# What an ArsR-Family Regulator Asks of a Small Binder

The target is an ArsR family transcriptional regulator from Paenibacillus, one of a large family of bacterial DNA-binding proteins. The site poses a mixed chemical problem. Much of it is positively charged, with arginines and lysines on a helix and on neighboring strands. Between them lie small polar residues, exposed backbone and a few greasy or aromatic patches. A binder has to answer the charge without neglecting the rest.

Target sequence: MERTMEEVCEDTCTGTELAADDWNGTRIDEQTAIDLAELFKALGDPTRMKLIYALLDRELCVHDLCVILNMTQSAVSHQLRYLRNVRIVKRRKTGKTVYYSLDDTHVKEIVLLTIQHLAHG

Starting binder, the first template: PPLPPRLREILLDFFRAQARESEDPAEAALFGRLYEAFRAGSEEGARVLAEYNIDAEFFFADFNADDPADVKDALEMLASILLQELRARQ

Backbone model:
Amino acid sequence: MERTMEEVCEDTCTGTELAADDWNGTRIDEQTAIDLAELFKALGDPTRMKLIYALLDRELCVHDLCVILNMTQSAVSHQLRYLRNVRIVKRRKTGKTVYYSLDDTHVKEIVLLTIQHLAHG
Amino acid sequence: PPLPPRLREILLDFFRAQARESEDPAEAALFGRLYEAFRAGSEEGARVLAEYNIDAEFFFADFNADDPADVKDALEMLASILLQELRARQ
């Protein structure tokens, strides 16, 4: 869409009419918005943030996380199953022990950048 | 509330297999005990899990028996925790 002005604009602000193509560039599709919301919902809990932080550069089992975070097995297990279901953590079995780590580097980068932001802000 | 019958069936098969596959007699005995407890009933099985600091209702709260990946992950996590608790008590 085109803003039409004859000689001098008398309005202080009437908004901007956007062409259909501009809407594609300013819009997010529904599924992407849902996926983003789920990710930040998972990160928006202090207990889960402590667990994620422990896994930033480490592969840990449930027992290790219980000791490090002073949490019960039931609490750690519940959080790990949630985080795996939303693909924030992954698991690897070695012998009879299951170890957990962050699924990819993007969550790690988001957490570290946010910590930097909070330290400067 | 009692564990779903589908979950009980999955746990029975799993504990029987673990008891057969374990080379360590203490591990085999633990899984055998869990098998017999869950065979007697889900409440008895849950009581044995509680002895190993596992709240069965909480541990399985969002369990999806129709998702093979969730089944595998939950069972392997359960076994890992049980064996770590067993070793800590030896």

On the target, R81 and R84 sit on a helix with S74, S77 and H78, while R91, K93, V98 and Y100 lie on strands and K96 in a loop. The binder is a 90-residue minibinder that meets them mostly with its helix 5, helped by helix 4 and the loops around it. Everything here, structures and outcomes alike, is computed from predicted complexes, and nothing has been measured. Each round mutates the template, the best design so far, and compares the result with it.

## 1. M77A/Q84R

Q: Determine whether predicted binding rises after M77A/Q84R. Both residues are on the binder's helix 5. M77 packs against S77, R81 and Y100 of the target, and Q84 rests on H63.

A: No, it is predicted to fall, and the template stays. The model gives no trustworthy placement for either new side chain. A plausible reason is that alanine is too short to replace methionine's greasy contact, though the two mutations are not tested apart.

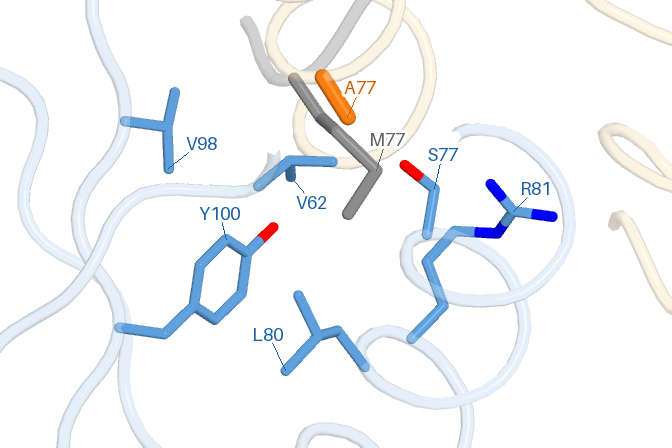
Close-up of M77A, with the old side chain in gray, the new one in orange and target residues V62, S77, L80, R81, V98 and Y100 in blue. Each close-up shows one of several predicted models, with close polar atoms joined by dashes; the text counts only contacts that most of the models share.

## 2. D70S/E76L

Q: Is D70S/E76L likely to make the binder stickier toward the target? In the template, D70 forms a salt bridge with R81 of the target, and E76 forms salt bridges with R91 and K93. Both are on helix 5.

A: No, likely less sticky by prediction, so the template is unchanged. The new contacts can't be read with confidence. Neither serine nor leucine carries a charge, so the salt bridges must go, and that is the likely cost. The pair doesn't show which loss matters more.

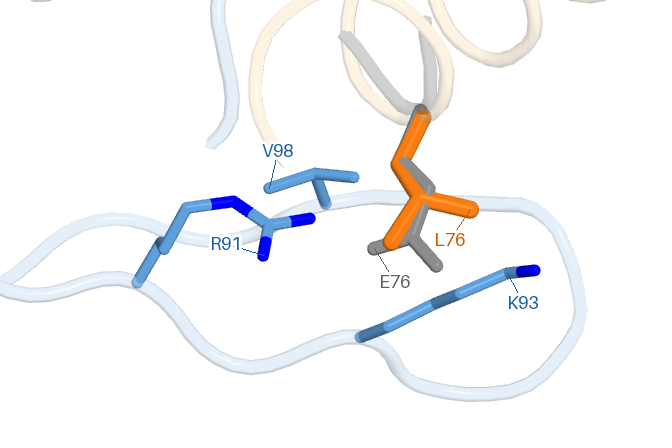
Close-up of E76L, the variant laid onto the earlier design's pose, with target residues R91, K93 and V98.

## 3. S80F/R87D

Q: Is predicted binding gained or reduced with S80F/R87D? Binder residue S80, on helix 5, nestles against T97 and V98 and hydrogen-bonds to the backbone of V98. R87, near the end of the same helix, only grazes T97.

A: Reduced, according to the prediction, and the template carries on as it was. No reliable pose emerges for either replacement. Phenylalanine is much larger than serine and can't make its hydrogen bond, so a poor fit at position 80 is a reasonable suspicion.

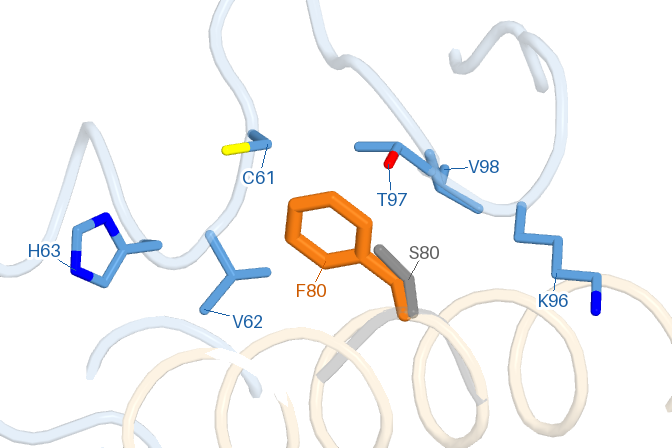
Close-up of S80F, the variant laid onto the earlier design's pose, with target residues C61, V62, H63, K96, T97 and V98.

## 4. S80Y/I81A

Q: When you have a moment, I would like to know how the S80Y/I81A variant compares with the template in its predicted affinity for the target. S80 has the contacts just described, and its helix 5 neighbor I81 packs on V62 and Q73 of the target.

A: It is predicted to fall short of the template, which is kept. Again the new side chains have no dependable placement. Tyrosine does bring a hydroxyl, but it is far bulkier than serine, while alanine gives up most of isoleucine's greasy surface. Size is the likely trouble, at one position or both.

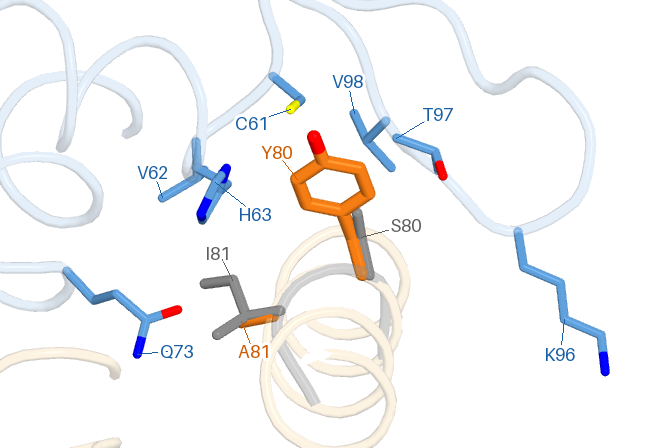
Close-up of S80Y and I81A, the variant laid onto the earlier design's pose, with target residues C61, V62, H63, Q73, K96, T97 and V98.

## 5. F58E/L83Y

Q: Determine whether predicted binding rises after F58E/L83Y. F58, on the binder's helix 4, packs on S74 and H78 of the target. L83, on helix 5, lies against K96.

A: Yes, it is predicted to rise, and by a large margin, so both mutations enter the template. E58 now rests on S74 and A75, and Y83 keeps the contact with K96. Nearby, A61 gains packing and a backbone hydrogen bond to H78, while E76 loses its salt bridge with K93. An aromatic ring can suit a lysine's positive charge, which may help, but the two mutations share the credit.

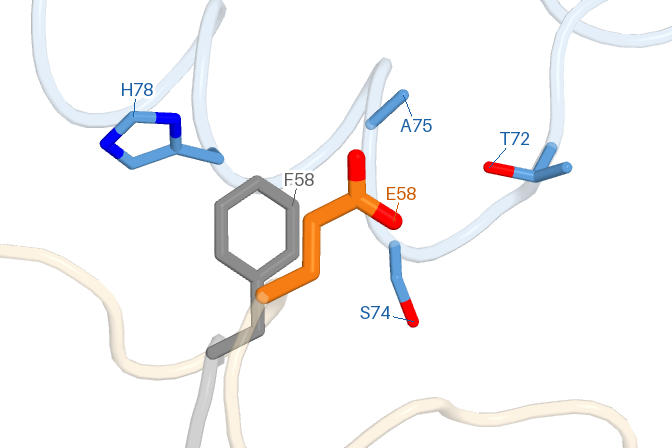
Close-up of F58E, with target residues T72, S74, A75 and H78.

## 6. I54K/M77E

Q: Is I54K/M77E likely to make the binder stickier toward the target? I54, in a binder loop, makes only slight contact with S74. M77 packs on S77 and Y100 of the target.

A: No, likely much less sticky by prediction, and the template holds. The model can't place either new side chain reliably. A charged glutamate is a poor stand-in for methionine's greasy packing against Y100, which may explain part of the drop. What I54K contributes is unknown.

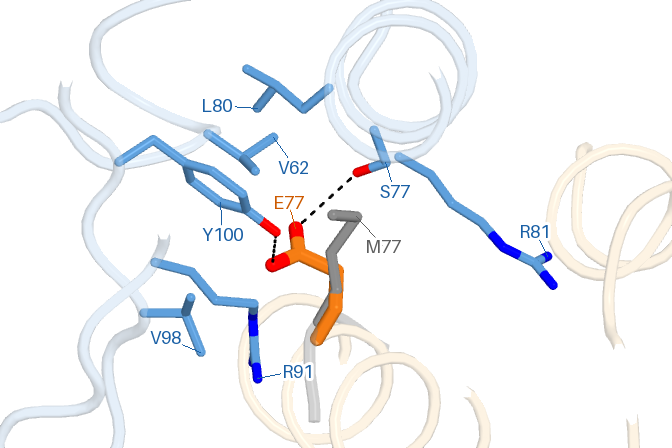
Close-up of M77E, with target residues V62, S77, L80, R81, R91, V98 and Y100.

## 7. D62R/E85V

Q: Is predicted binding gained or reduced with D62R/E85V? D62, in a binder loop, hydrogen-bonds to H78 of the target, and E85, on helix 5, hydrogen-bonds to Q73.

A: Reduced, and heavily, in the prediction. The template does not change. Neither replacement settles into a confident position. D62R puts a positive charge into an already basic neighborhood, and valine's side chain can't hydrogen-bond at all, so lost polar pairing is the probable cause.

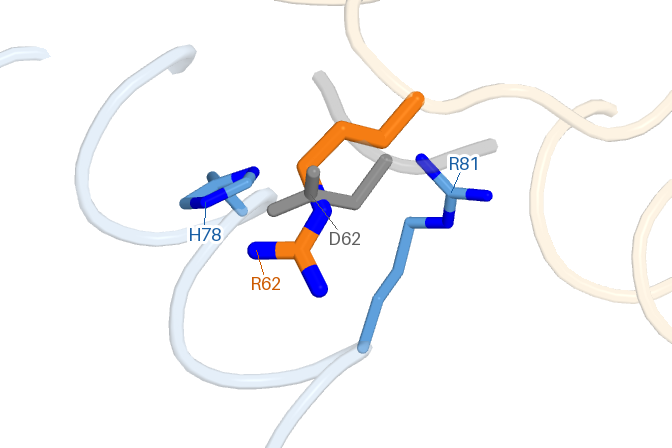
Close-up of D62R, with target residues H78 and R81.

## 8. A61E/D73F

Q: When you have a moment, I would like to know how the A61E/D73F variant compares with the template in its predicted affinity for the target. A61, in a loop, packs on H78 and uses its backbone to hydrogen-bond to H78 and R81. D73, on helix 5, packs on R81, R84 and R91 and forms salt bridges with the last two.

A: It is predicted to match the template closely, so the template stays. E61 keeps every contact A61 had. F73 gives up the salt bridges but still packs on the three arginines and adds L80 and Y100. The wider greasy and aromatic contact may roughly pay for the lost charge pairing.

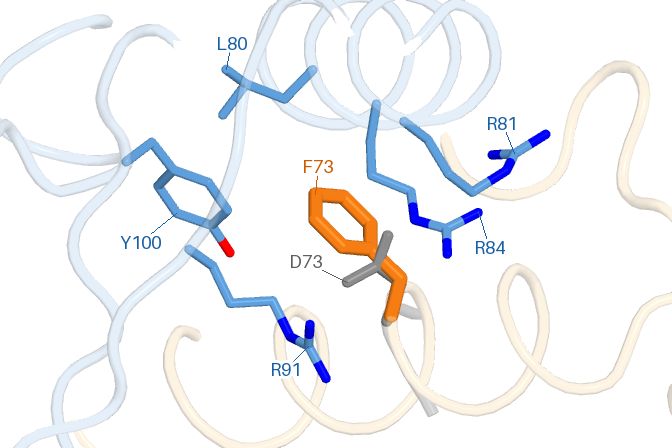
Close-up of D73F, with target residues L80, R81, R84, R91 and Y100.

## 9. F63I/Y83L

Q: Determine whether predicted binding rises after F63I/Y83L. F63, in a binder loop, makes only slight contact with R81. Y83 packs on K96, and this mutation returns it to the leucine of the starting design.

A: No, it is predicted to fall sharply, and the template keeps Y83. L83 still touches K96, and I63 still grazes R81. The visible losses are elsewhere: F59 no longer packs on S74 or makes its backbone hydrogen bond to R81, and A61 loses its backbone bond to H78. Losing the aromatic ring beside K96 may contribute, but F63I clouds the reading.

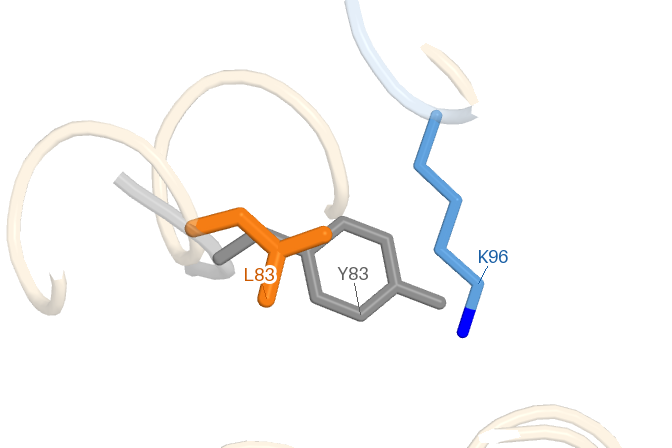
Close-up of Y83L, with target residue K96.

## 10. D73E/Y83Q

Q: Is D73E/Y83Q likely to make the binder stickier toward the target? D73 forms salt bridges with R84 and R91 of the target, and Y83 packs on K96.

A: No, likely far less sticky by prediction. The template is retained. There is no reliable view of either new side chain. Glutamate keeps the acid's charge, whereas glutamine removes the aromatic ring facing K96, so the second change looks the likelier culprit. That remains a guess, because the mutations come together.

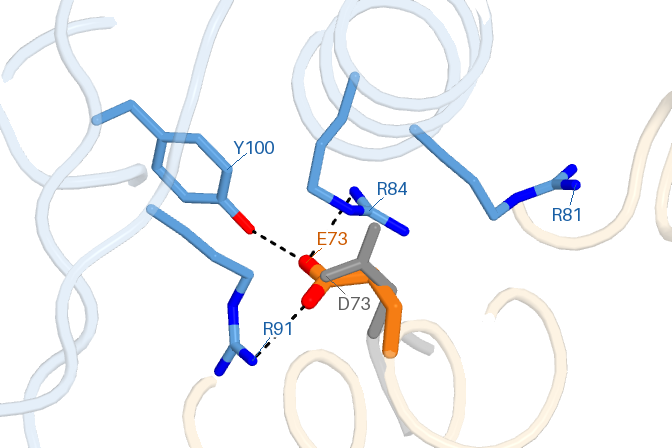
Close-up of D73E, with target residues R81, R84, R91 and Y100.

## 11. A61F/D67P

Q: Is predicted binding gained or reduced with A61F/D67P? A61 packs on H78 and hydrogen-bonds through its backbone to H78 and R81 of the target. D67, in a loop before helix 5, only brushes N85.

A: Reduced, as predicted, and the template is left alone. F61 still packs on H78, but its backbone hydrogen bonds are gone, and P67 has no lasting contact. D62 gains a salt bridge with R81, evidently not enough to compensate. A bulky ring at 61 or a rigid proline at 67 could have shifted the loop.

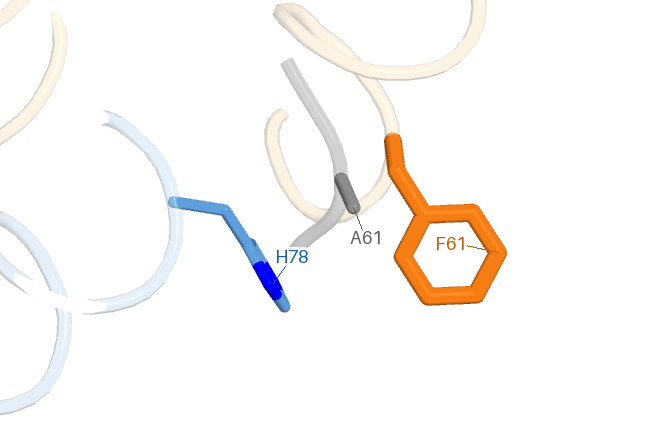
Close-up of A61F, with target residue H78.

## 12. D70Q/E76Q

Q: When you have a moment, I would like to know how the D70Q/E76Q variant compares with the template in its predicted affinity for the target. D70 forms a salt bridge with R81 and a hydrogen bond to N85. E76 forms a salt bridge with R91.

A: It is predicted to fall far short of the template, which remains in place. Q70 now packs on N85 only, and Q76 keeps just a hydrogen bond to R91. Glutamine resembles these acids in polarity but has no charge, so losing two salt bridges to arginines is the likely reason.

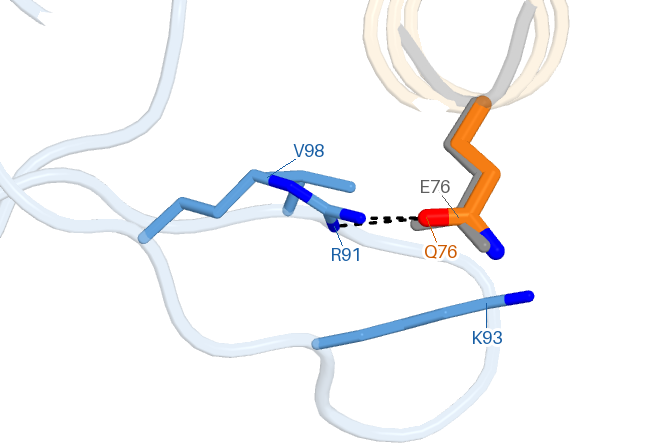
Close-up of E76Q, with target residues R91, K93 and V98.

## 13. I54F/S80F

Q: Determine whether predicted binding rises after I54F/S80F. I54 barely meets S74 of the target, and S80 hydrogen-bonds to the backbone of K96 and V98.

A: No, it is predicted to fall steeply, so the template is not altered. The modelled positions of both phenylalanines are too uncertain to interpret. At position 80, a large side chain without hydrogen-bonding ability again replaces a small polar one, which probably hurts. The share due to I54F can't be separated.

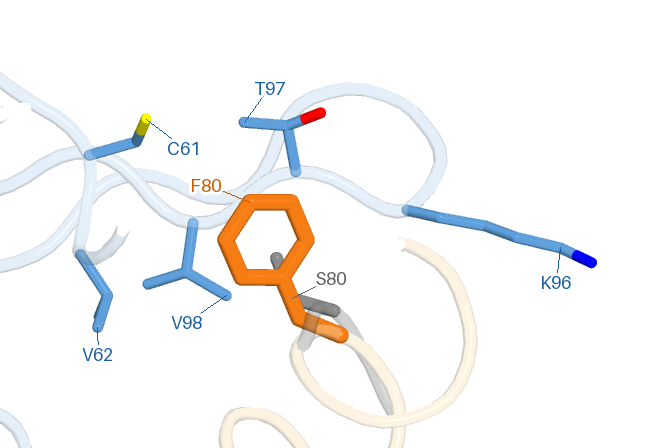
Close-up of S80F, with target residues C61, V62, K96, T97 and V98.

## 14. S22Q/E76W

Q: Is S22Q/E76W likely to make the binder stickier toward the target? S22, in a binder loop, has no steady contact with the target. E76 packs on R91 and forms a salt bridge with it.

A: Yes, likely stickier by prediction, and both mutations join the template. W76 loses the salt bridge but packs on both R91 and K93, while Q22 just reaches K96. E58 also gains a hydrogen bond to T72. A broad aromatic surface can pack well against these long, positively charged side chains, which may outweigh the lost charge, though S22Q is not ruled out as a contributor.

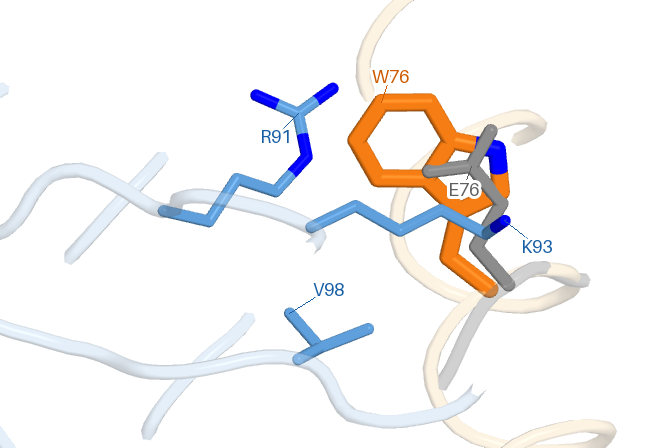
Close-up of E76W, with target residues R91, K93 and V98.

## 15. M77F/E85N

Q: Is predicted binding gained or reduced with M77F/E85N? M77 packs on S77, L80, R81 and Y100 of the target, and E85 hydrogen-bonds to Q73.

A: Reduced, by a wide margin in the prediction, and the template persists. Yet F77 touches the same four residues, and N85 keeps the bond to Q73. The only listed loss is a backbone hydrogen bond from N53 to Q73. These contacts don't account for so large a drop.

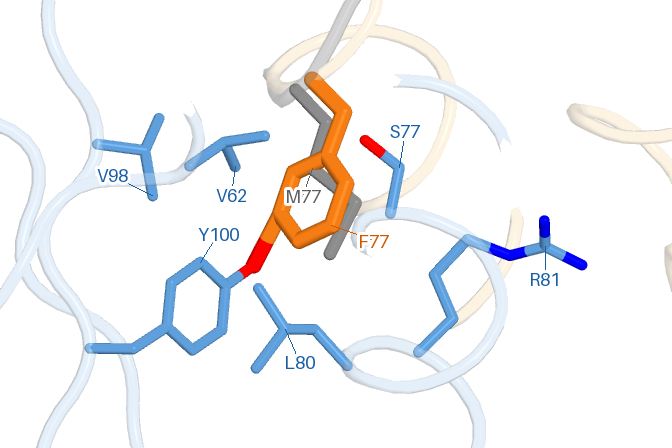
Close-up of M77F, with target residues V62, S77, L80, R81, V98 and Y100.

## 16. A69Q/K72Y

Q: When you have a moment, I would like to know how the A69Q/K72Y variant compares with the template in its predicted affinity for the target. Both residues are on helix 5. A69 lightly touches R84 and R91, and K72 sits close to R91, positive facing positive.

A: It is predicted to match the template closely, so neither mutation is adopted. Q69 packs on R84 and hydrogen-bonds to R91, and Y72 packs on R91. In exchange, W76 loses its packing on R91, and E58 its hydrogen bond to T72. The gains and losses may simply balance.

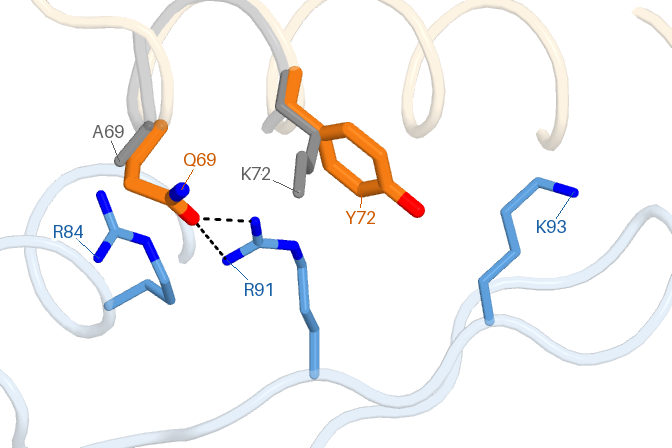
Close-up of A69Q and K72Y, with target residues R84, R91 and K93.

## 17. K72Q/Q84H

Q: Determine whether predicted binding rises after K72Q/Q84H. K72 still brings its positive charge near R91 of the target, and Q84 lightly touches C61, H63 and T97.

A: Yes, it is predicted to rise, and both mutations go into the template. Q72 hydrogen-bonds to R91, and H84 packs on H63, while E58 loses its bond to T72. Exchanging a like-charge clash for a hydrogen bond is a plausible benefit, but Q84H may matter as much.

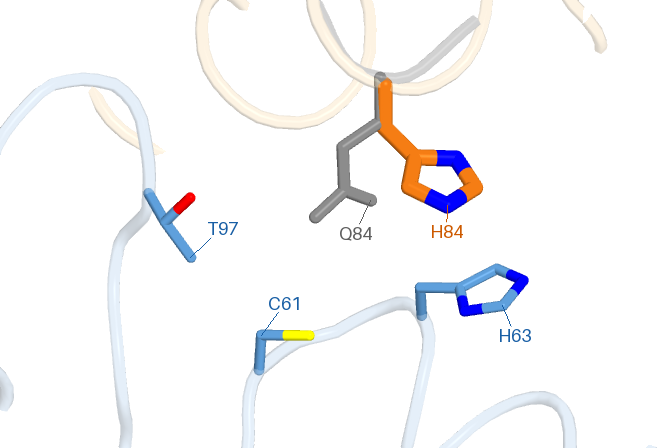
Close-up of Q84H, with target residues C61, H63 and T97.

## 18. D70E/M77H

Q: Is D70E/M77H likely to make the binder stickier toward the target? D70 forms a salt bridge with R81, and M77 packs on S77, L80, R81 and Y100.

A: No, likely much less sticky by prediction, and the template stands. E70 keeps the salt bridge and adds a hydrogen bond to N85. H77 hydrogen-bonds to S77 and Y100 but no longer packs on L80 or R81, and Q72 loses its bond to R91. Histidine is more polar than methionine, which may suit this spot poorly, though the contacts only partly explain the size of the fall.

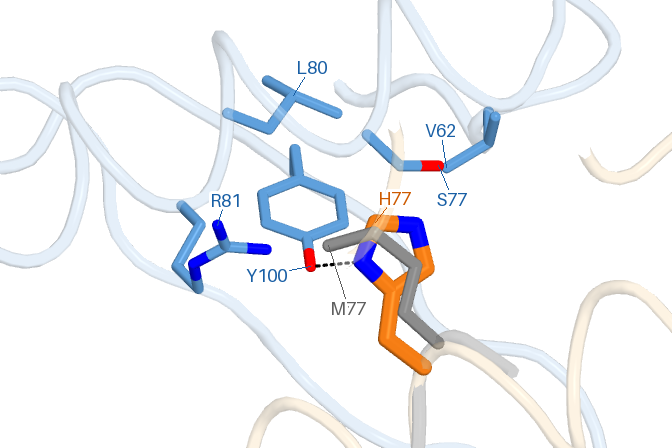
Close-up of M77H, with target residues V62, S77, L80, R81 and Y100.

## 19. A61I/W76F

Q: Is predicted binding gained or reduced with A61I/W76F? A61 packs on H78 and makes backbone hydrogen bonds to H78 and R81 of the target. W76 packs on K93.

A: Reduced, in the model's estimate, and the template is kept. F76 packs on both R91 and K93, so its contacts don't look poorer. I61, however, loses the backbone bond to H78, and neighboring D62 loses its own hydrogen bond there. The bulkier isoleucine may disturb the loop.

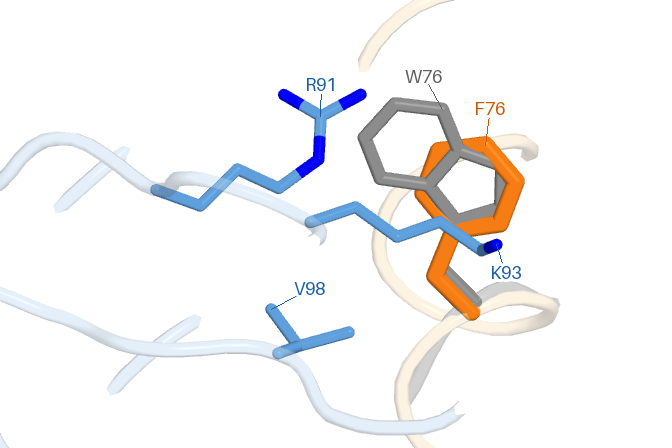
Close-up of W76F, with target residues R91, K93 and V98.

## The design that stands at the end

The best design overall is the template set in round 17. It carries S22Q, F58E, K72Q, E76W, L83Y and Q84H, and is predicted to bind far better than the starting design.

Final binder: PPLPPRLREILLDFFRAQAREQEDPAEAALFGRLYEAFRAGSEEGARVLAEYNIDAEEFFADFNADDPADVQDALWMLASILYHELRARQ

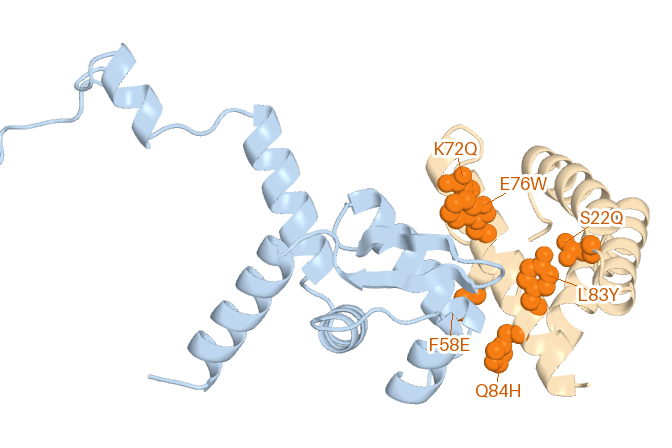
The whole final complex, with the target in pale blue, the binder in pale orange and the side chains that differ from the start as orange spheres.

## What this target wants from a binder

Q: Which positions carry the interface, and what should each hold?

A: The predictions favor acids facing the target's arginines. D70 pairs with R81, and D73 with R84 and R91. Every change at D70 comes in a losing pair, even the one that keeps the charge. D73 is less strict, since D73F sits in a pair that breaks even.

Beside the strand and loop lysines, the predictions favor large aromatics: W76 against K93 and Y83 against K96. Both pairs that remove Y83 fall far. At position 72, a neutral residue able to hydrogen-bond to R91 looks better than a lysine.

M77 seems best left as methionine, since alanine, glutamate, phenylalanine and histidine all appear in losing pairs. S80 seems to need to stay small, as phenylalanine and tyrosine do no better there. In the loop, A61 tolerates glutamate in a pair that breaks even, while phenylalanine and isoleucine come with lost backbone bonds and weaker predictions. E85, which bonds to Q73, is also best kept.

Q: What should be avoided?

A: The predictions disfavor stripping the acids that face arginines, adding positive charge to this basic surface, and forcing bulk into the tight spot at S80. Because every round changes two residues at once, these are leanings rather than proofs for any single position.